Designing a minibinder for a bacterial SCP2 domain

The target is a bacterial SCP2 domain-containing protein. The site is a largely helical patch of its surface, rich in methionines, whose flexible, nonpolar side chains can mold around a partner.

The target sequence: MSLKELFAGLQEKINSDPSKIAGIAATYQFCLSGEGGGDYNVVFADGTGQVNEGLADNANITIRMEAVDFLDLTTGKLDAMGAFMTGKLKVEGDMSLAMRLQGLLG

The starting design, a 94-residue minibinder: MSAKERLIEFLSNASNKHLARYVADFALYFGPKYMTPSQIRKLRRLYRKFKEAYENGEEDYSELREEFLEIVSEVTENAPDEEIQKFLDLIKEQ

A model of the two together, with the target as the first chain:
């Protein structure tokens, strides 16, 4: 499964439950390293999430991790809190937005 | 009551099944700006212990909870009341 396919699925999942993203107006930048890696951003606004490829001009929070670990995160094999606590997931920016990450992915 | 006192009261009464998450949330929110490396290492240890205790079906979390609350008290001494209240509001929304 490519990152492009993974983020397309994530976009569908995010938009399938507007209650989880209600009130979020922010851009999450994902910088995914290693084999199969790449940069993606998700813009949350107006009760929807829009996935874009590449670097956003103005991200509120940046998530950095290896692409293989991100796949585990989105499939439920790795939880966001555990990934952060073990150093597999690094966060820069607004920490209140970081705390919402697990709910947005799962 | 201060935001510190409200947070400590909330965590004192928190369900055992949520304690590991609150440890991780606290480390994430306060770690970069308000915690020493030693305090972060203690929270990592507590995270593992709370997870293990829950997975093993343990019923008595009082000693681990006390360790967590001691760190919470120490860290929040140096954090603005506004930041503590914002954190408390965030974990209550869960």

Every structure and change in binding described here comes from computer prediction rather than experiment.

At the start, the binder's second helix lies across target M81, F84, M85, M95 and M99. Its third helix meets target G82 and M85, and its fifth meets target S96 and M99. Each trial makes a few substitutions in the parent sequence, the best design so far, and they carry forward only if the variant improves on it.

What happens when the binder takes R44Q and L90R? The pair is computed to be strongly unfavorable, with no reliable binding pose. In the parent, R44 on helix 3 lies against target M85 and hydrogen bonds to its backbone, while L90 on helix 5 covers target S96 and M99. Shortening one and charging the other may weaken both flanks of the interface.

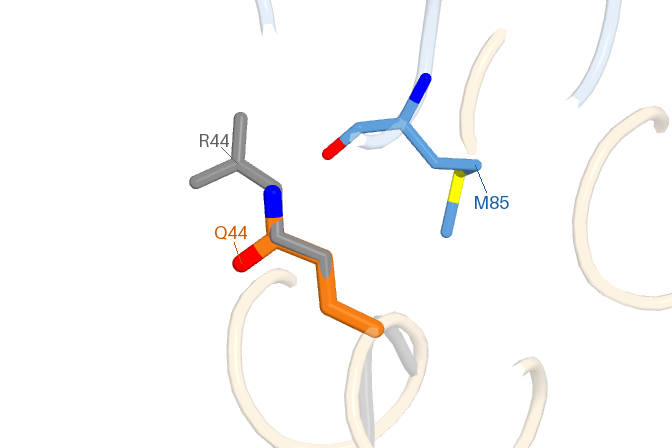
R44Q is laid onto the parent's pose beside target M85, with the old side chain gray, the new one orange and the target blue. In every panel, a dashed line is a polar contact in that particular model; the text counts only contacts that most of the models share.

How do A27M and R44L fare? They are computed to be unfavorable, and the binder's placement becomes uncertain. Both original residues touch target M85. Methionine may be awkward in the alanine's space, and a leucine side chain cannot form arginine's hydrogen bond, but either could be responsible.

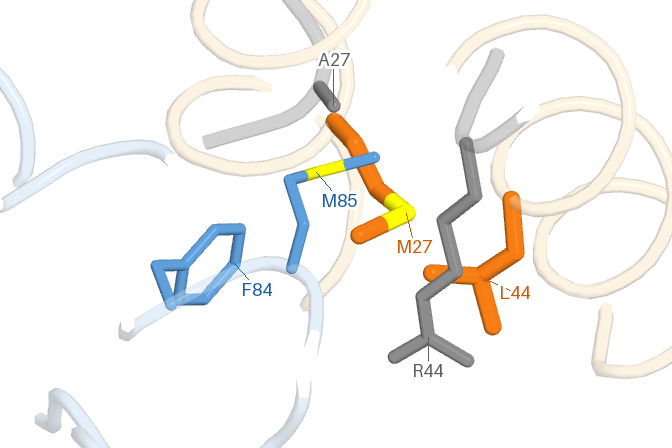
A27M and R44L are shown with target F84 and M85.

What about L28V, L43A and Y47M? This set is computed to be highly unfavorable, leaving no dependable pose. Binder L28 normally sits among target F84, V91, M95, A98 and M99, and the shorter valine probably cannot reach as far. On helix 3, Y47M removes the group that hydrogen bonds to the backbone of target G82, while L43A trims a residue that only grazes target M85.

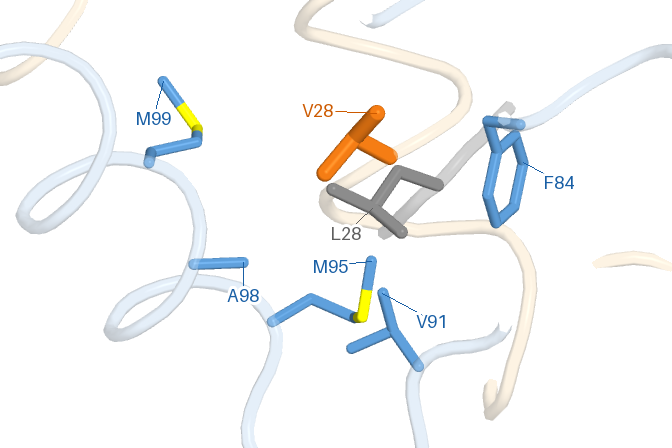
L28V appears among target F84, V91, M95, A98 and M99.

What do R21A and D25L do to helix 2? Together they are computed to be favorable, and both enter the parent sequence. Binder D25 rests against target M99, whereas L25 keeps that contact and adds target M81. A21 brushes M81 too, where the arginine has no steady contact. Removing a charge from beside the methionines plausibly helps, although neither substitution is tested alone.

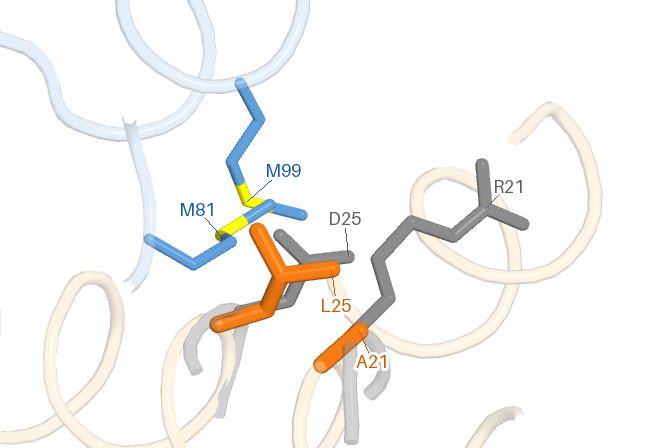
D25L and R21A are drawn with target M81 and M99.

Do the conservative substitutions L43I and K86R matter? They are computed to be unfavorable. Binder I43 skims target M85 just as leucine does, and R86 loses the lysine's faint touch on target S96. Such small contact changes do not readily explain the result.

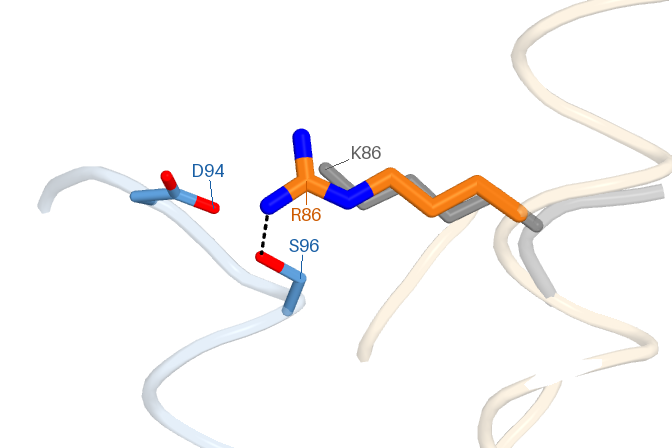
K86R is shown near target D94 and S96.

What follows from A24S with R44V? The combination is computed to be very unfavorable, and no clear pose emerges. In the parent, A24 tucks against target M81 and M85, a nonpolar setting that may suit a serine hydroxyl poorly. Valine also lacks the reach and hydrogen bonding that R44 brings to target M85.

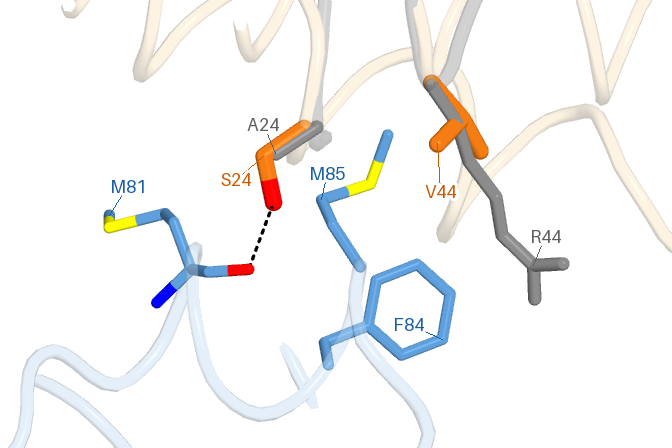
A24S and R44V appear beside target M81, F84 and M85.

How does the binder respond to A21Q, F87L and L90K? The result is computed to be strongly unfavorable. L87 loses the phenylalanine's contact with target M99, and K90 keeps M99 but gives up target S96. Q21 makes no steady contact, and binder Y29 comes away from target M95. Thinning the nonpolar face of helix 5 may loosen this whole side of the interface.

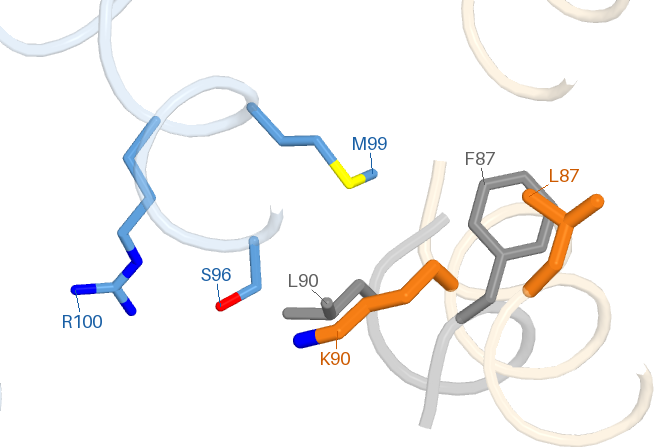
L90K and F87L are shown with target S96, M99 and R100.

And A21L, L43E and L90F? These are computed to be highly unfavorable, with the binder no longer placed reliably. A21 and L43 only brush the target in the parent. Glutamate may put a charge in nonpolar surroundings, and phenylalanine may fit poorly where L90 meets target S96 and M99.

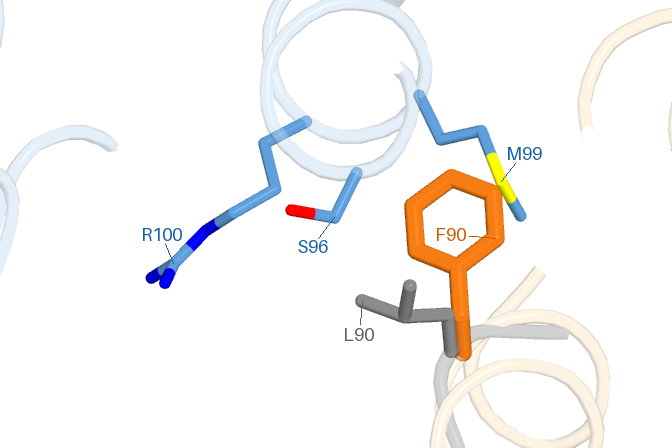
L90F is overlaid on the parent's pose near target S96, M99 and R100.

What comes of Y29E and I91Y? The change is computed to be strongly unfavorable and yields no trustworthy pose. The ring of binder Y29 spreads over target M95, S96 and M99, and a charged glutamate is probably a poor replacement. Tyrosine at binder position 91 also adds bulk where isoleucine only just reaches target M99.

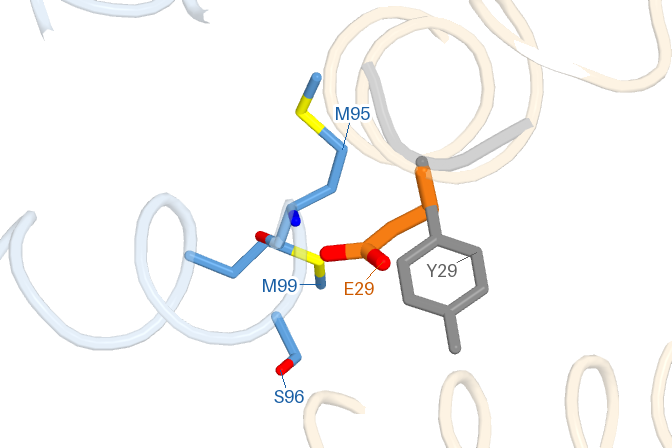
Y29E is laid onto the parent's pose with target M95, S96 and M99.

What if L25A is paired with L90I? The pair is computed to be unfavorable. A25 retains only a light touch on target M81 and M99, although binder L28 picks up M81. I90 meets target S96 and M99 as leucine does. The contacts point toward lost packing at position 25, but isoleucine's different shape could contribute.

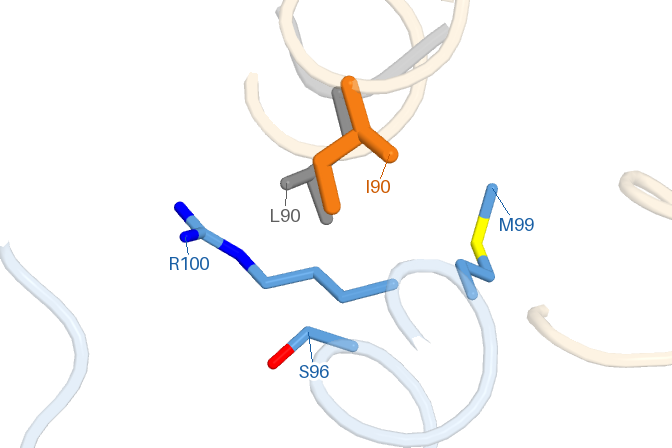
L90I is drawn beside target S96, M99 and R100.

How do L25Q, A27Q and Y29F work out on helix 2? They are computed to be favorable, and all three join the parent sequence. Q25 still spans target M81 and M99, suggesting that an uncharged polar side chain can serve here. Q27 adds target F84 to the alanine's contact with M85, and F29 keeps the tyrosine's partners without its hydroxyl. The gain, which cannot be assigned to one substitution, comes despite binder R44 losing its hydrogen bond to target M85.

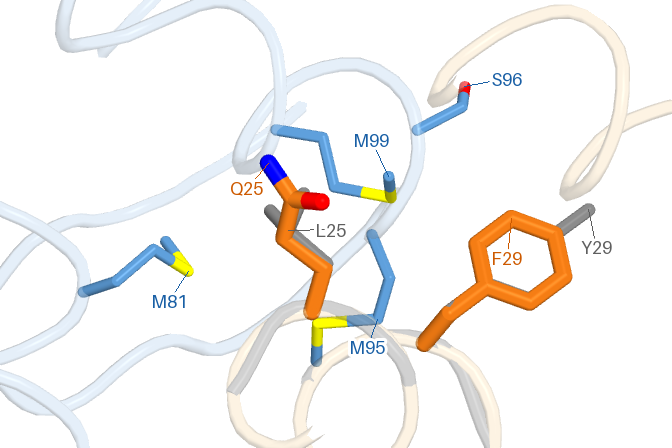
Y29F and L25Q appear with target M81, M95, S96 and M99.

What is the effect of P32E, Y54Q and K86E? It is computed to be about neutral, so the parent sequence stays. Binder E86 gains a hydrogen bond to target S96, while loop residue E32 keeps little of the proline's contact with target M95. These changes may offset each other. Binder position 54 has no steady target contact either way.

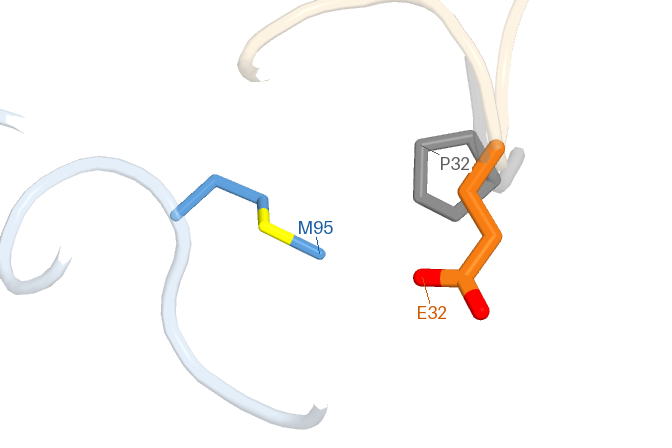
P32E is shown next to target M95.

Where do A24G, Q27A and P32F lead? The variant is computed to be unfavorable. G24 only grazes the methionines that alanine rests on, A27 loses target F84, and F32 does not hold the proline's contact with target M95. Binder Y47 gains target M81, apparently too little to compensate.

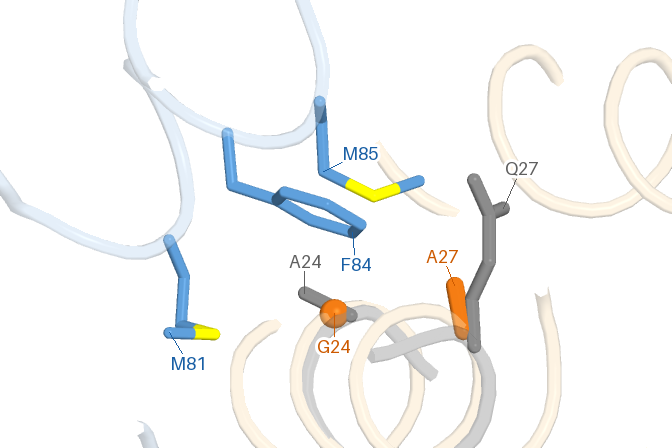
A24G and Q27A are drawn with target M81, F84 and M85.

What about Q25G, L28K and F87W? They are computed to be very unfavorable, leaving the pose unresolved. Lysine would bring a charge into the nonpolar cluster around binder L28, which now includes target M81. Glycine removes a packing side chain and may destabilize helix 2, while tryptophan could crowd target M99.

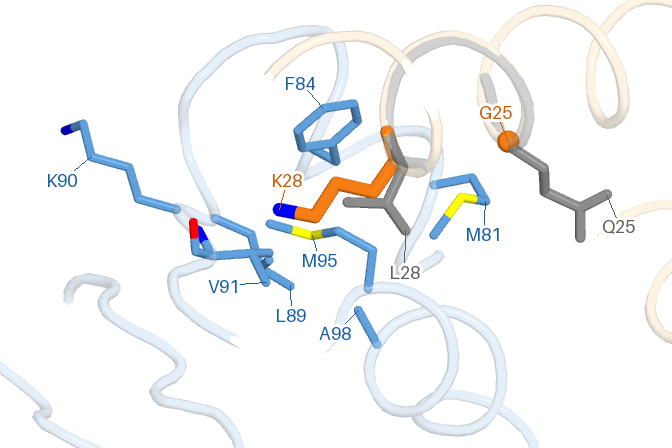
L28K and Q25G are overlaid on the parent's pose, with target residues including M81, F84, V91, M95 and A98.

How does a variant with Q25F, R44W and I91G compare? It is computed to be strongly unfavorable and has no convincing pose. Rigid rings replace flexible side chains that lie along target M81, M99 and M85, and may not fit there. Glycine could also weaken the binder's fifth helix.

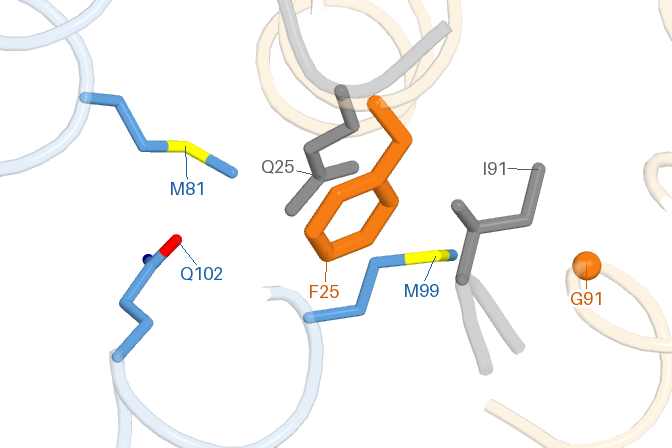
Q25F and I91G appear near target M81, M99 and Q102.

What happens with the larger side chains of A24W, L28F and Y47W? The trio is computed to be highly unfavorable, and the binder's position is uncertain. A24 and L28 already sit against the middle of the site, with Y47 on target G82 and M85, so overcrowding is a likely explanation.

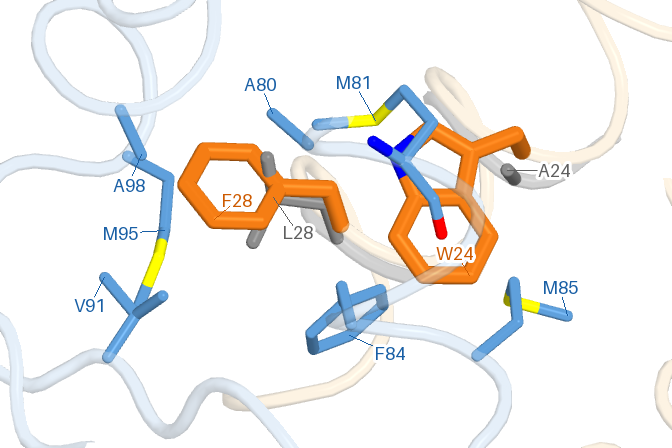
L28F and A24W are laid onto the parent's pose, with target residues including M81, F84, M85, V91 and M95.

What do K86R, L90F and I91V do on helix 5? Their effect is computed to be strongly unfavorable. F90 keeps target S96 and M99 and reaches R100, but binder F29 loses target M95 and S96. R86 merely brushes target D94 and S96, and the binder's V91 has no steady contact. The new ring may gain its contact at the expense of helix 2.

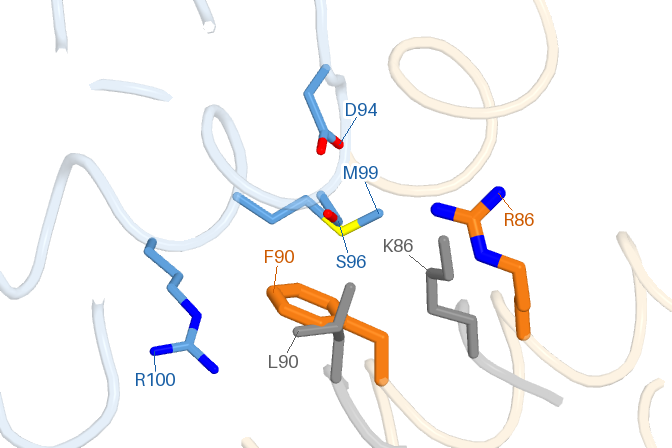
L90F and K86R are shown with target D94, S96, M99 and R100.

How does Q25F fare alongside R44F and Y47L? This combination is computed to be very unfavorable, without a reliable pose. It replaces both helix 3 residues that lie firmly against target M85 and puts a ring where glutamine spans target M81 and M99. All the new residues are nonpolar, which suggests that hydrophobicity cannot stand in for fit.

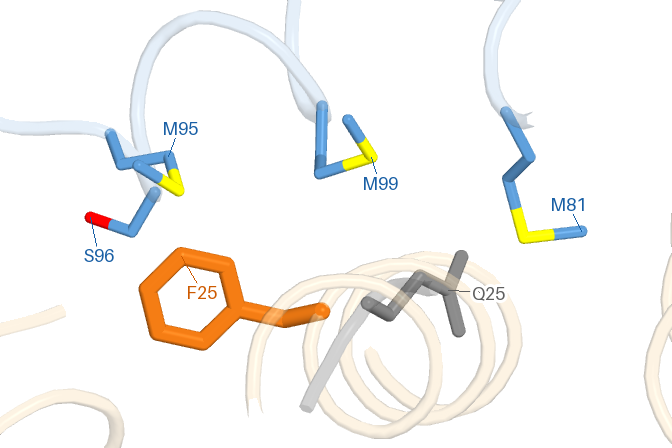
Q25F is drawn with target M81, M95, S96 and M99.

What comes of S15E, K17R and A21R, in helix 2 and the loop before it? They are computed to be favorable and are carried forward. None of these positions contacts the target steadily before or after, so their contacts do not explain the gain. An effect on the binder's own fold or charge is possible. The return of R21 also suggests that alanine there is not essential to the earlier improvement.

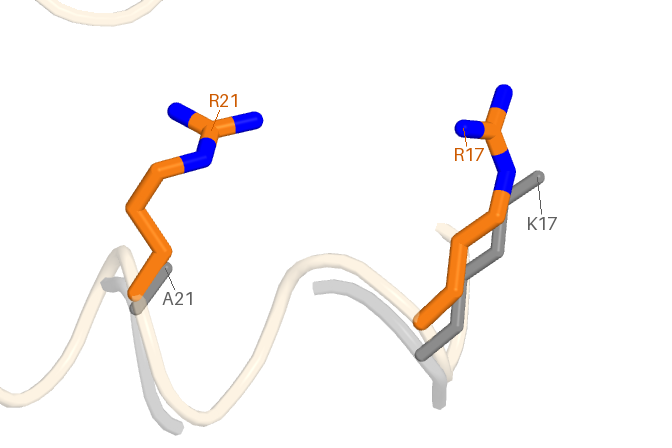
A21R and K17R are shown, with no target residue close enough to draw.

That variant is the best design overall: MSAKERLIEFLSNAENRHLARYVAQFQLFFGPKYMTPSQIRKLRRLYRKFKEAYENGEEDYSELREEFLEIVSEVTENAPDEEIQKFLDLIKEQ

It differs from the start by S15E, K17R, D25Q, A27Q and Y29F and is computed to be far more favorable. Its interface is confidently predicted and includes a salt bridge between binder E93 and target R100.

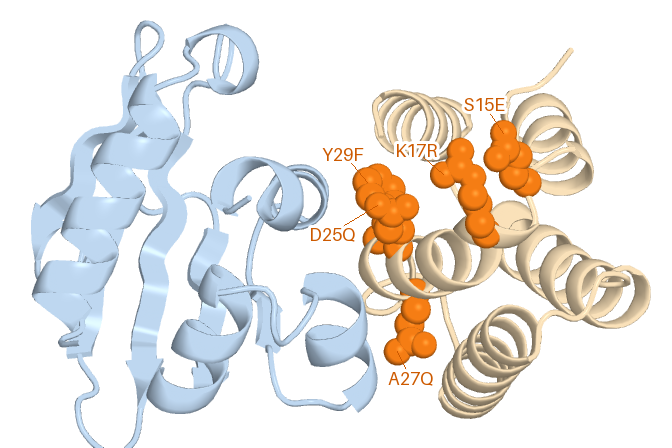
The whole final complex has the target in pale blue, the binder in pale orange and side chains that differ from the start as orange spheres.

Because the substitutions come in groups, the lessons for single positions are inferences. The predictions favor a binder whose second helix carries the interface: a small alanine at 24 against target M81 and M85, a leucine at 28 reaching toward target F84 and V91, and an aromatic ring at 29 over target M95, S96 and M99. Binder position 25 suits a medium-sized, uncharged residue such as glutamine or leucine, and glutamine at 27 extends the contact to target F84.

On the flanks, the predictions favor keeping binder R44 and Y47 against target M85, binder F87 and L90 against target M99, and an acidic residue opposite target R100. They disfavor variants that put new charges on the methionine patch, trim away packing side chains, or add bulky rings where a smaller or more flexible residue already fits.